Side-chain changes in a nanobody designed against a DUF5660 protein

The target is a DUF5660 domain-containing protein from an Anaerolineales bacterium, and the sequence used may be just one domain of it. The site is a largely helical surface with an adjoining loop, offering acidic, polar and aromatic side chains.

Target sequence: MFKETVQLEKLRQKIEDTSYEAGDKTDYLSYGKPSPEQAKQTQALIDKLNAETKSAQAELKQTLETLRTQNPQVIEEWVNYHVSLLNNIINENSAHKDAKTRKFVAQETLEKWEKVRAGEMDYVNINWHFLKDYKDYVRKINEKSEISKVVQSATNQATSVQKKEEKKPFWKFW

The binder is a nanobody (VHH) of 114 residues, with this starting sequence: DVQLQESGGGLVQAGGSLRLSCAASGSVFSFYSMGWWRQAPGKEREFVARITSDGDTTLADSVKGRFTISIDSAENTLALQMNRLKPEDTAVYYCFANLKGIYWGQGTQVTVSS

Predicted complex (target, then binder):
């Protein structure tokens, strides 16, 4: 795999991570009932995360513009890596109650990656828990990775949300 | 730019059920979270339920065990299944969605008669 493909993917993952955290903090402001001081601190953190997201988005956009003129094969490889994994999900056979929704989300995500190939979008976030196994697989990307034809069907237990910093009741950051 | 439209409200007798739906102008899978708030006459808006992209669901204590929140991918809607309705559930129900800020629907009336 091209070194530049791995770097594109890591930059996409930075955008995904800062965007998700800002979304979680926005939810806290809406119904977490923060004190005025907690609300002020949370808004400041959201502003910082949004600035980091914007900076990473600008870097990704500039990198893509350069690659489209100088080495478009990197973008093709990046998109094909994701599309190959999503096609495995779309074509899997599963009796799981969420199999139709998982296939739908995979198809929608694949369509967004085709827009990236076409230059109509810069990146795709992998947000939904129905695709957690795909998300986890992609986070192991390195220069030795191949375009995968196999994604494990999410273990049916792993299609449930993986709660990394979950606390009672529902806020992740305190 | 995000538009949300609720449907499925109405009049129902206590103990009955209703299913609310919220349609979005884009994909329901584009948001970090979606959910429901409600406002009874003369009261402040109160949280009912939310679902996140991680699949986390949160329900207010007053509706736990009676209400279920879900996404209907075939219809591209957020749903709220409301069972064992009580007169205290009478309110305008608002859909919300979070994508770099909170967007609100216009609301749908739910009236539960004794």
């Amino acid at each position: 795999m091209f070194k530049e493909t791995v770097q594109l993917e890591k930059l996409r993952q930075k955008i995904e991570d800062t965007s998700y955290e800002a979304g979680d903090k926005t939810d806290y402001l809406s119904y977490g009932k923060p004190s005025p001081e907690q609300a002020k601190q949370t808004q400041a953190l959201i502003d910082k995360l949004n600035a980091e997201t914007k900076s990473a988005q600008a870097e990704l956009k500039q990198t893509l513009e350069t690659l489209r003129t100088q080495n478009p094969q990197v973008i093709e490889e990046w998109v094909n890596y994701h599309v190959s994994l999503l096609n495995n999900i779309i074509n899997e056979n599963s009796a799981h109650k969420d199999a139709k929704t998982r296939k739908f989300v995979a198809q929608e995500t694949l369509e967004k990656w085709e827009k990236v190939r076409a230059g109509e979008m810069d990146y795709v976030n992998i947000n939904w828990h129905f695709l957690k196994d795909y998300k986890d697989y992609v986070r192991k990307i390195n220069e030795k990775s191949e375009i995968s034809k196999v994604v494990q069907s999410a273990t049916n237990q792993a299609t449930s949300v993986q709660k990394k910093e979950e606390k009672k009741p529902f806020w992740k950051f305190w | 730019d995000v538009q949300l439209q609720e449907s499925g409200g109405g009049l129902v007798q206590a103990g009955g059920s209703l299913r609310l739906s919220c349609a979005a102008s884009g994909s329901v899978f584009s948001f970090y979270s979606m959910g429901w708030w409600r406002q009874a006459p003369g009261k402040e808006r109160e949280f009912v339920a939310r679902i996140t992209s991680d699949g986390d669901t949160t329900l207010a204590d007053s509706v736990k065990g009676r209400f279920t929140i879900s996404i209907d991918s075939a219809e591209n809607t957020l749903a709220l299944q409301m069972n064992r309705l009580k007169p205290e559930d009478t309110a305008v129900y608002y859909c919300f969605a979070n994508l770099k800020g909170i967007y609100w629907g216009q609301g749908t009336q739910v009236t539960v008669s004794s």

Numbering runs sequentially along each chain and follows no antibody scheme. All structures and changes in binding here are predictions, not measurements.

At the start, the binder's CDR1 loop reaches target Tyr20 and a patch around Phe104, Val105 and Trp128. CDR2 lies by the target loop holding Trp128, and all three CDRs meet target Asp27. Each mutant is made from, and compared with, the best design so far, called the baseline. Changed residues are always the binder's.

1. The first mutant has threonine in place of Ser27, tyrosine in place of Phe31 and tryptophan in place of Asp56. In CDR1, Ser27 hydrogen-bonds to target Glu108 and Phe31 grazes target Trp128, while Asp56 in CDR2 has no lasting partner. The mutant is predicted to bind much worse. It finds no reliable position on the target, so the loss cannot be traced to any one change.

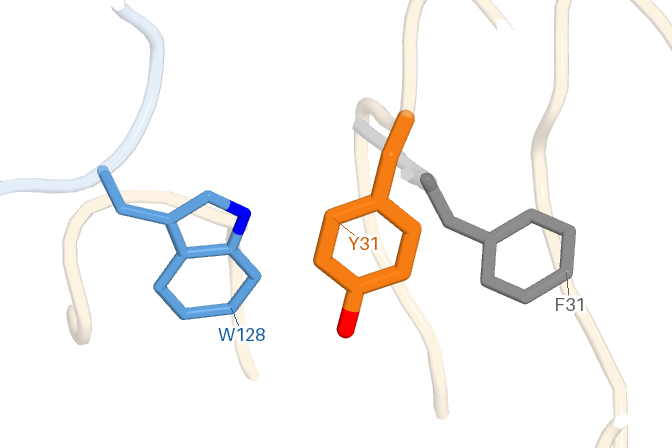
Tyrosine in place of Phe31, overlaid on the baseline pose near target Trp128, with the old side chain gray, the new one orange and the target blue. These views use one predicted model apiece and draw its polar contacts as dashes; the text follows the consensus of the predictions, so the two can differ.

2. Next come glutamine in place of Tyr32, lysine in place of Ser53 and tyrosine in place of Asp56. Tyr32 of CDR1 rests against target Ser19, Tyr20 and Gly23. Ser53 of CDR2 lies against target Asn127 and Trp128 and bonds backbone to backbone with His129; Asp56 is free. Estimated affinity is far below the baseline's, and no dependable pose emerges. Losing a ring that covers the helix could be responsible, as could crowding the loop with lysine.

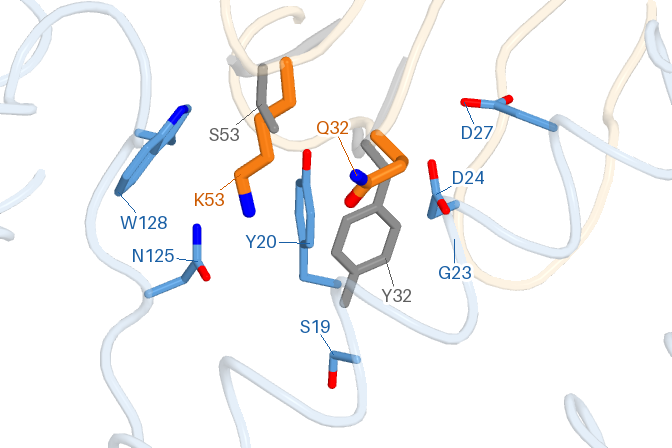
Glutamine in place of Tyr32 and lysine in place of Ser53, with target Ser19, Tyr20, Gly23 and Trp128.

3. This mutant has tyrosine in place of Val28, leucine in place of Asp54 and tryptophan in place of Asp56. Val28 brushes target Trp128, Asp54 touches and hydrogen-bonds to target Tyr20, and Asp56 has no partner. The prediction classes the set as affinity-lowering. Tyr28 now meets target Trp128 and Leu54 meets Asn127, while Trp56 finds nothing. The binder shifts, and its Phe29 leaves target Thr101, Phe104 and Val105, which may cost more than the new contacts return.

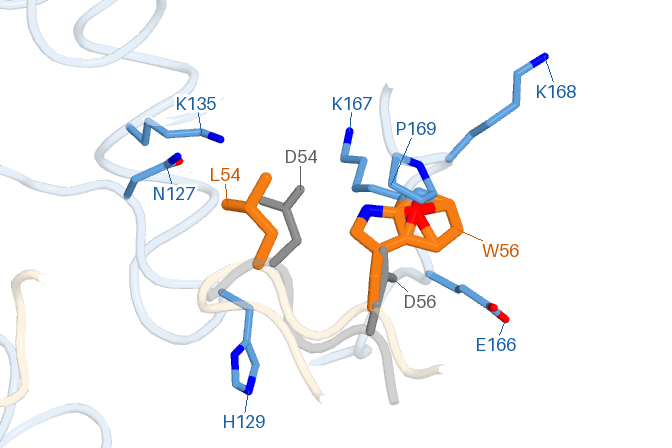
Leucine in place of Asp54 and tryptophan in place of Asp56, with target residues including Asn127 and His129.

4. The only change is methionine in place of Lys100, a CDR3 residue that just reaches target Gln57. The mutant is predicted to bind better and becomes the baseline. Met100 lightly touches target Asn50 and Thr53, too little to explain the gain. Possibly an uncharged chain is easier to settle beside this helix, which carries its own positive charge at Lys54.

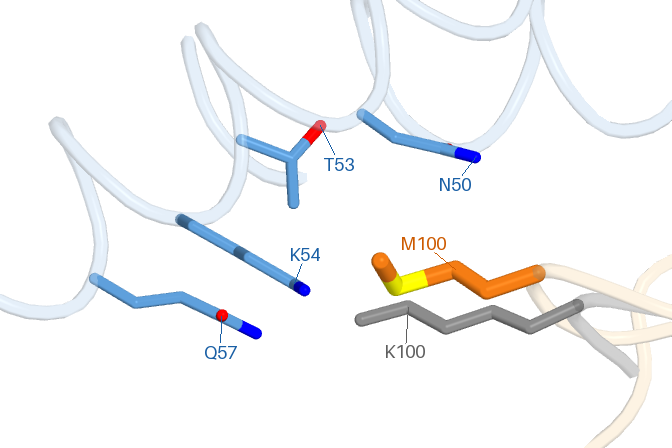
Methionine in place of Lys100, with target Asn50, Thr53, Lys54 and Gln57.

5. Here there is asparagine in place of Ser30, asparagine in place of Thr52 and arginine in place of Ile102. Ser30 skims target Lys112 and Trp128, Thr52 skims target Asp27 and Trp128, and Ile102 of CDR3 leans on target Thr26. Affinity is estimated to be lower than the baseline's. Asn30 gains a hydrogen bond to target Lys112, but Asn52 has no stable contact and Arg102 only grazes target Thr26 and Ser30. The pose moves, and binder Phe29 and Ile71 lose target Trp128. The new bond apparently cannot offset the looser packing.

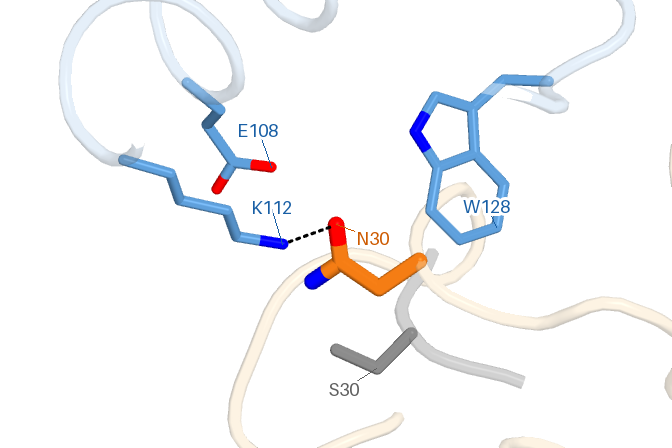
Asparagine in place of Ser30, with target Glu108, Lys112 and Trp128.

6. CDR1 receives isoleucine in place of Phe29, aspartate in place of Ser30, glutamine in place of Tyr32 and phenylalanine in place of Ser33. Phe29 sits against target Thr101, Phe104, Val105 and Trp128, with a backbone hydrogen bond to the last. Ser30 is near target Lys112, Tyr32 covers Tyr20 and Gly23, and Ser33 hydrogen-bonds to Asp27. The set is computed to be strongly affinity-lowering, with no trustworthy pose. Removing both rings and a hydrogen-bond donor probably strips away much of the loop's hold.

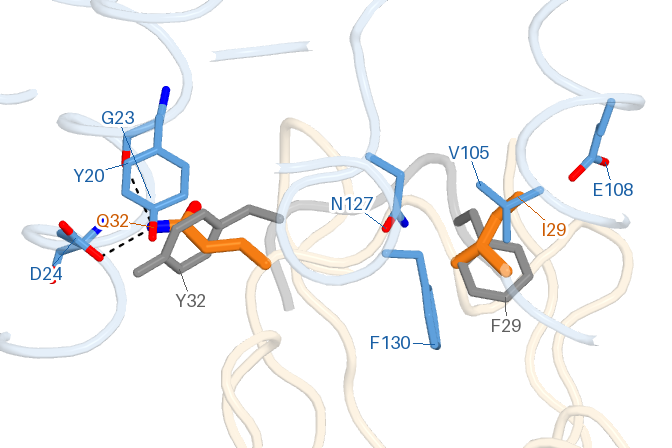
Isoleucine in place of Phe29 and glutamine in place of Tyr32, with target Tyr20, Gly23, Val105 and Phe130.

7. This mutant has aspartate in place of Asn98. The CDR3 asparagine rests on target Thr26 and hydrogen-bonds to both target Asp27 and the backbone of Gly23. Predicted binding is much worse, and the binder cannot be placed with confidence. Aspartate has nearly the same shape, so chemistry is the likely cause: it lacks the amide's hydrogen-bond donor and brings a negative charge up to target Asp27.

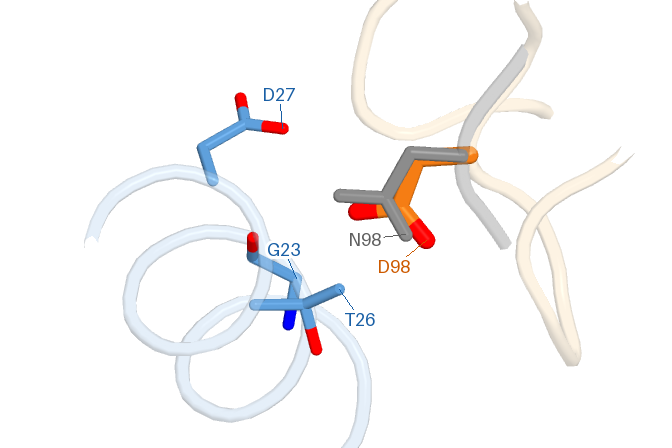
Aspartate in place of Asn98, overlaid on the baseline pose with target Gly23, Thr26 and Asp27.

8. The change is asparagine in place of Ser53, which lies against target Asn127 and Trp128 and pairs with the backbone of His129. Estimated affinity falls below the baseline's. Asn53 keeps the Trp128 and His129 contacts and trades its packing against Asn127 for a hydrogen bond to that residue's backbone. The contacts give no clear explanation, though a spot where two backbones meet may favor a smaller side chain.

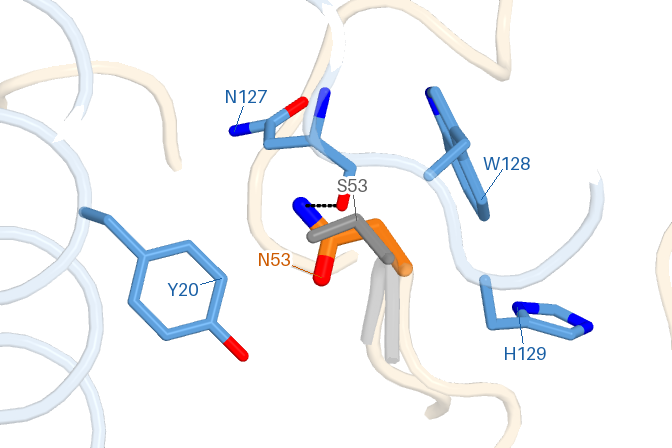
Asparagine in place of Ser53, with target Tyr20, Asn127, Trp128 and His129.

9. CDR1 takes leucine in place of Phe29, tyrosine in place of Phe31, glutamine in place of Tyr32 and aspartate in place of Ser33. The old residues respectively cover the target's Phe104 patch, brush Trp128, rest on Tyr20 and Gly23, and bond to Asp27. The prediction marks the mutant as strongly affinity-lowering and gives no reliable pose. Besides the lost aromatic packing, Asp33 would face target Asp27, a plausible source of repulsion.

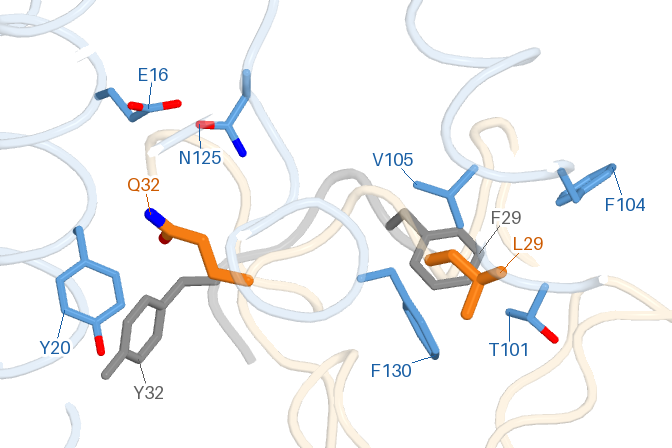
Leucine in place of Phe29 and glutamine in place of Tyr32, with target Tyr20, Thr101, Phe104 and Val105.

10. This mutant combines isoleucine in place of Phe29, arginine in place of Ser30, aspartate in place of Tyr32 and asparagine in place of Asp54. Phe29 occupies the target's Phe104 patch, Ser30 is near target Lys112, and Tyr32 and Asp54 both touch target Tyr20. It is expected to bind much worse, and its placement is uncertain. The same pair of rings is missing again, which suggests that at least one matters.

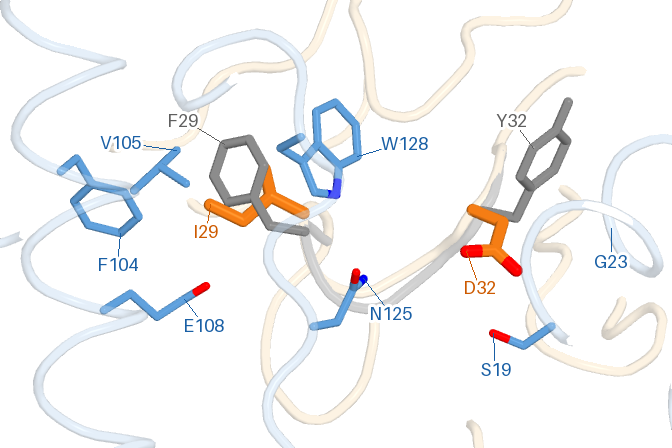
Isoleucine in place of Phe29 and aspartate in place of Tyr32, overlaid on the baseline pose with target Ser19, Gly23, Phe104 and Trp128.

11. Next are serine in place of Phe29, arginine in place of Ser30 and lysine in place of Gly55. Phe29 covers the target's Phe104 patch, Ser30 skims target Lys112 and Trp128, and Gly55 of CDR2 just reaches target His129. Estimated affinity is far lower than the baseline's, with no settled pose. Binder Tyr32 is intact this time, so suspicion falls on losing Phe29, although arginine beside target Lys112 or the loss of a flexible glycine could also contribute.

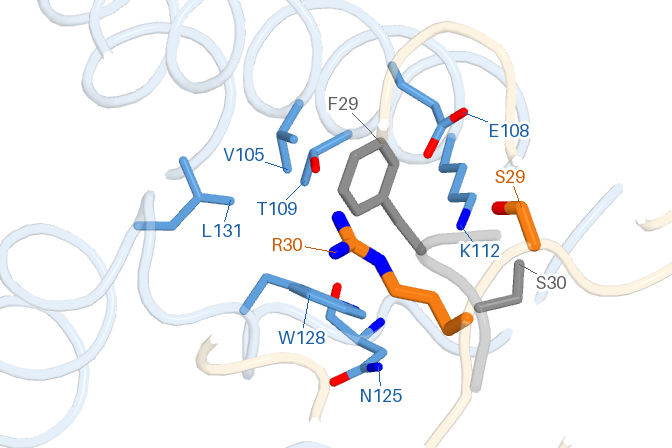
Serine in place of Phe29 and arginine in place of Ser30, overlaid on the baseline pose with target Val105, Glu108, Lys112 and Trp128.

12. The changes are leucine in place of Ser27, aspartate in place of Arg50, tyrosine in place of Asp54 and valine in place of Met100. Ser27 bonds to target Glu108, Arg50 of CDR2 and Asp54 touch and bond to target Tyr31 and Tyr20 respectively, and Met100 grazes target Asn50 and Thr53. The set is modelled as strongly affinity-lowering, and no convincing pose results. Charge reversal at binder position 50 is a likely contributor, since the arginine forms a salt bridge with target Asp27 in the starting design.

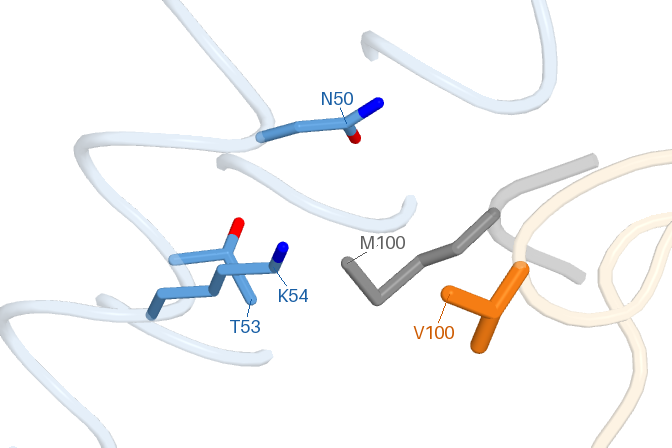
Valine in place of Met100, overlaid on the baseline pose with target Asn50, Thr53 and Lys54.

13. The sole change is leucine in place of Phe96, a CDR3 residue in faint contact with target Asp27. The mutant is predicted to bind worse. Leu96 makes no lasting contact, and the effects spread: binder Phe29 loses target Trp128 and binder Ser53 loses its backbone bond to target His129, though binder Asp54 now meets Trp128. The ring may support the shape of the binding surface from behind.

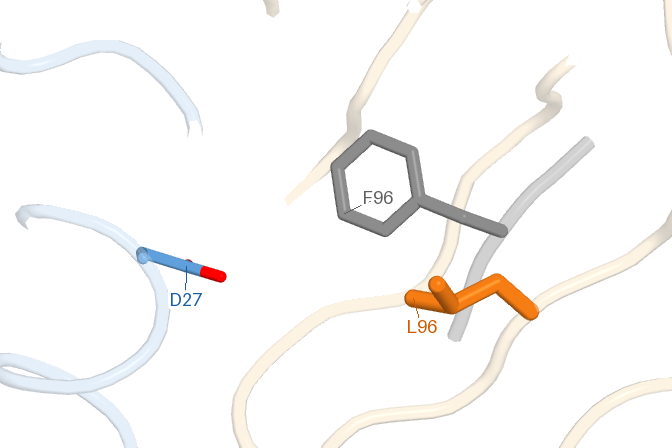
Leucine in place of Phe96, with target Asp27.

14. This mutant has asparagine in place of Thr52, arginine in place of Asp54 and tryptophan in place of Leu99. Thr52 skims target Asp27 and Trp128, Asp54 touches and bonds to target Tyr20, and Leu99 of CDR3 has no regular partner. Affinity is estimated to be higher than the baseline's, and all three changes are carried forward. Arg54 forms a salt bridge with target Asp24, Trp99 lies against target Ser19, and Asn52 keeps the same light contacts. A positive charge by an acidic helix and a broader ring could both help, but neither is tested alone.

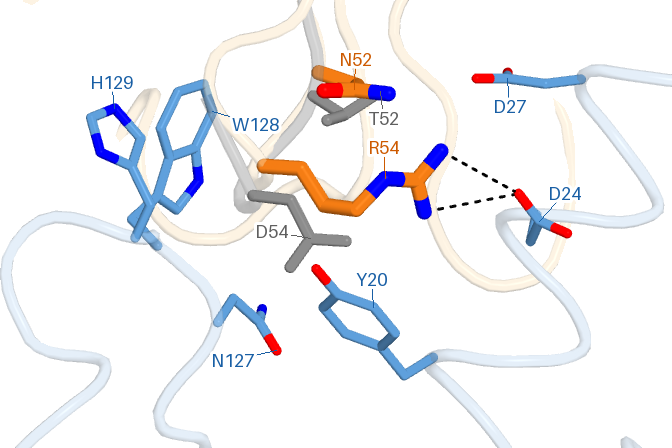
Arginine in place of Asp54 and asparagine in place of Thr52, with target Tyr20, Asp24, Asp27 and Trp128.

15. Here there is glutamate in place of Ser27, alanine in place of Tyr32, glycine in place of Arg50 and valine in place of Ser53. Ser27 bonds to target Glu108, and Tyr32 covers target Tyr20, Gly23 and Asp24, bonding to the last. Arg50 holds target Asp27 and Tyr31, while Ser53 fits against the target loop from Asn127 to His129. The set is predicted to be strongly affinity-lowering, without a dependable pose. Two large contacting side chains are gone and Glu27 would face another acid, so several causes are plausible.

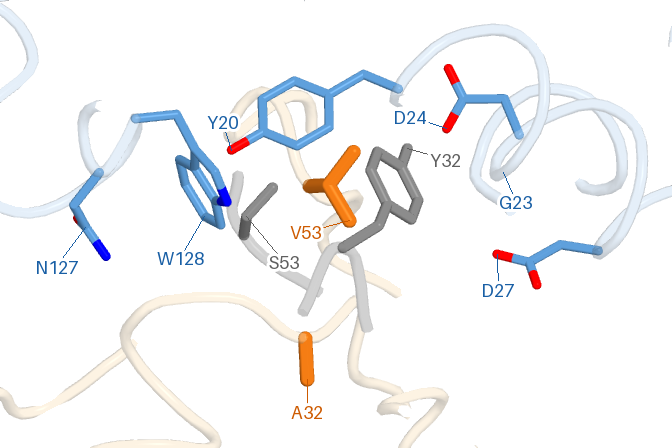
Valine in place of Ser53 and alanine in place of Tyr32, with target Tyr20, Asp24, Asn127 and Trp128.

16. This mutant has isoleucine in place of Val28, asparagine in place of Ser30, isoleucine in place of Thr57 and aspartate in place of Gly101. Val28 brushes target Trp128 and Ser30 now hydrogen-bonds to target Lys112; Thr57 and Gly101 have no stable partners. It is predicted to bind better and becomes the baseline. Asn30 keeps the Lys112 bond and the other new residues make no lasting contact, so the contacts do not explain the gain. With Asn30 and Asn52 both accepted, Arg102 becomes the main suspect in mutant 5, although the backgrounds differ.

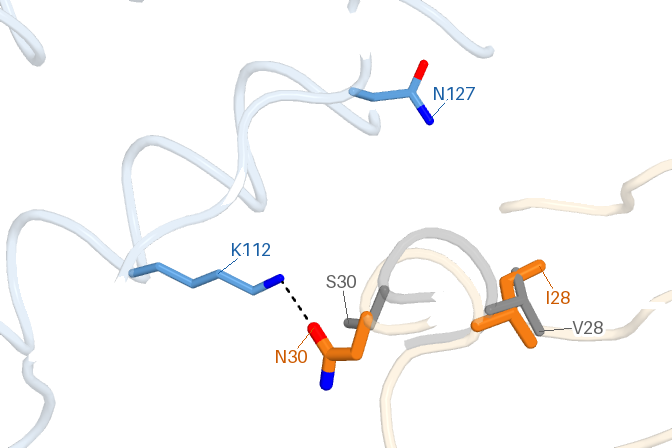
Asparagine in place of Ser30 and isoleucine in place of Val28, with target Lys112 and Asn127.

Mutant 16 is the best design overall, with a confidently modelled interface and far better predicted binding than the start. Its new residues are Ile28, Asn30, Asn52, Arg54, Ile57, Trp99, Met100 and Asp101.

Final sequence: DVQLQESGGGLVQAGGSLRLSCAASGSIFNFYSMGWWRQAPGKEREFVARINSRGDITLADSVKGRFTISIDSAENTLALQMNRLKPEDTAVYYCFANWMDIYWGQGTQVTVSS

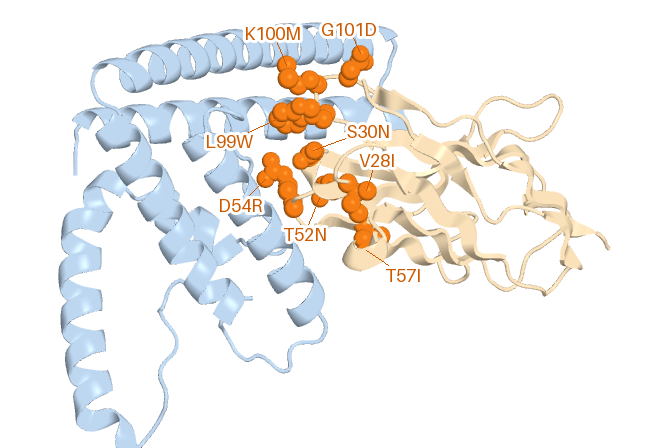
The final complex, with the target pale blue, the binder pale orange and the side chains that differ from the start as orange spheres.

The predictions favor a binder that meets the target's Asp24 and Asp27 with positive charges and hydrogen-bond donors. Binder Ser33, Arg50 and Asn98 serve Asp27, while Tyr32 and Arg54 serve Asp24. The evidence is clearest for the amide of Asn98.

They also favor keeping rings at binder Phe29, against target Thr101, Phe104, Val105 and Phe130, and at Tyr32, over target Tyr20 and Gly23, although neither is changed alone. Binder position 53 appears to need a small residue beside the target loop, 96 a supporting phenylalanine and 100 an uncharged chain such as methionine, which finally lies along target Asn50, Thr53 and Lys54. At the edges, the best design keeps polar residues at binder positions 27 and 30 for target Glu108 and Lys112, tryptophan at 99 for Ser19 and Tyr123, and isoleucine at 102 for Thr26.

What the predictions disfavor is an acid facing target Asp27, the loss of those rings, extra bulk at binder position 53, and new contacts bought by pulling Phe29 off the target's Phe104 patch.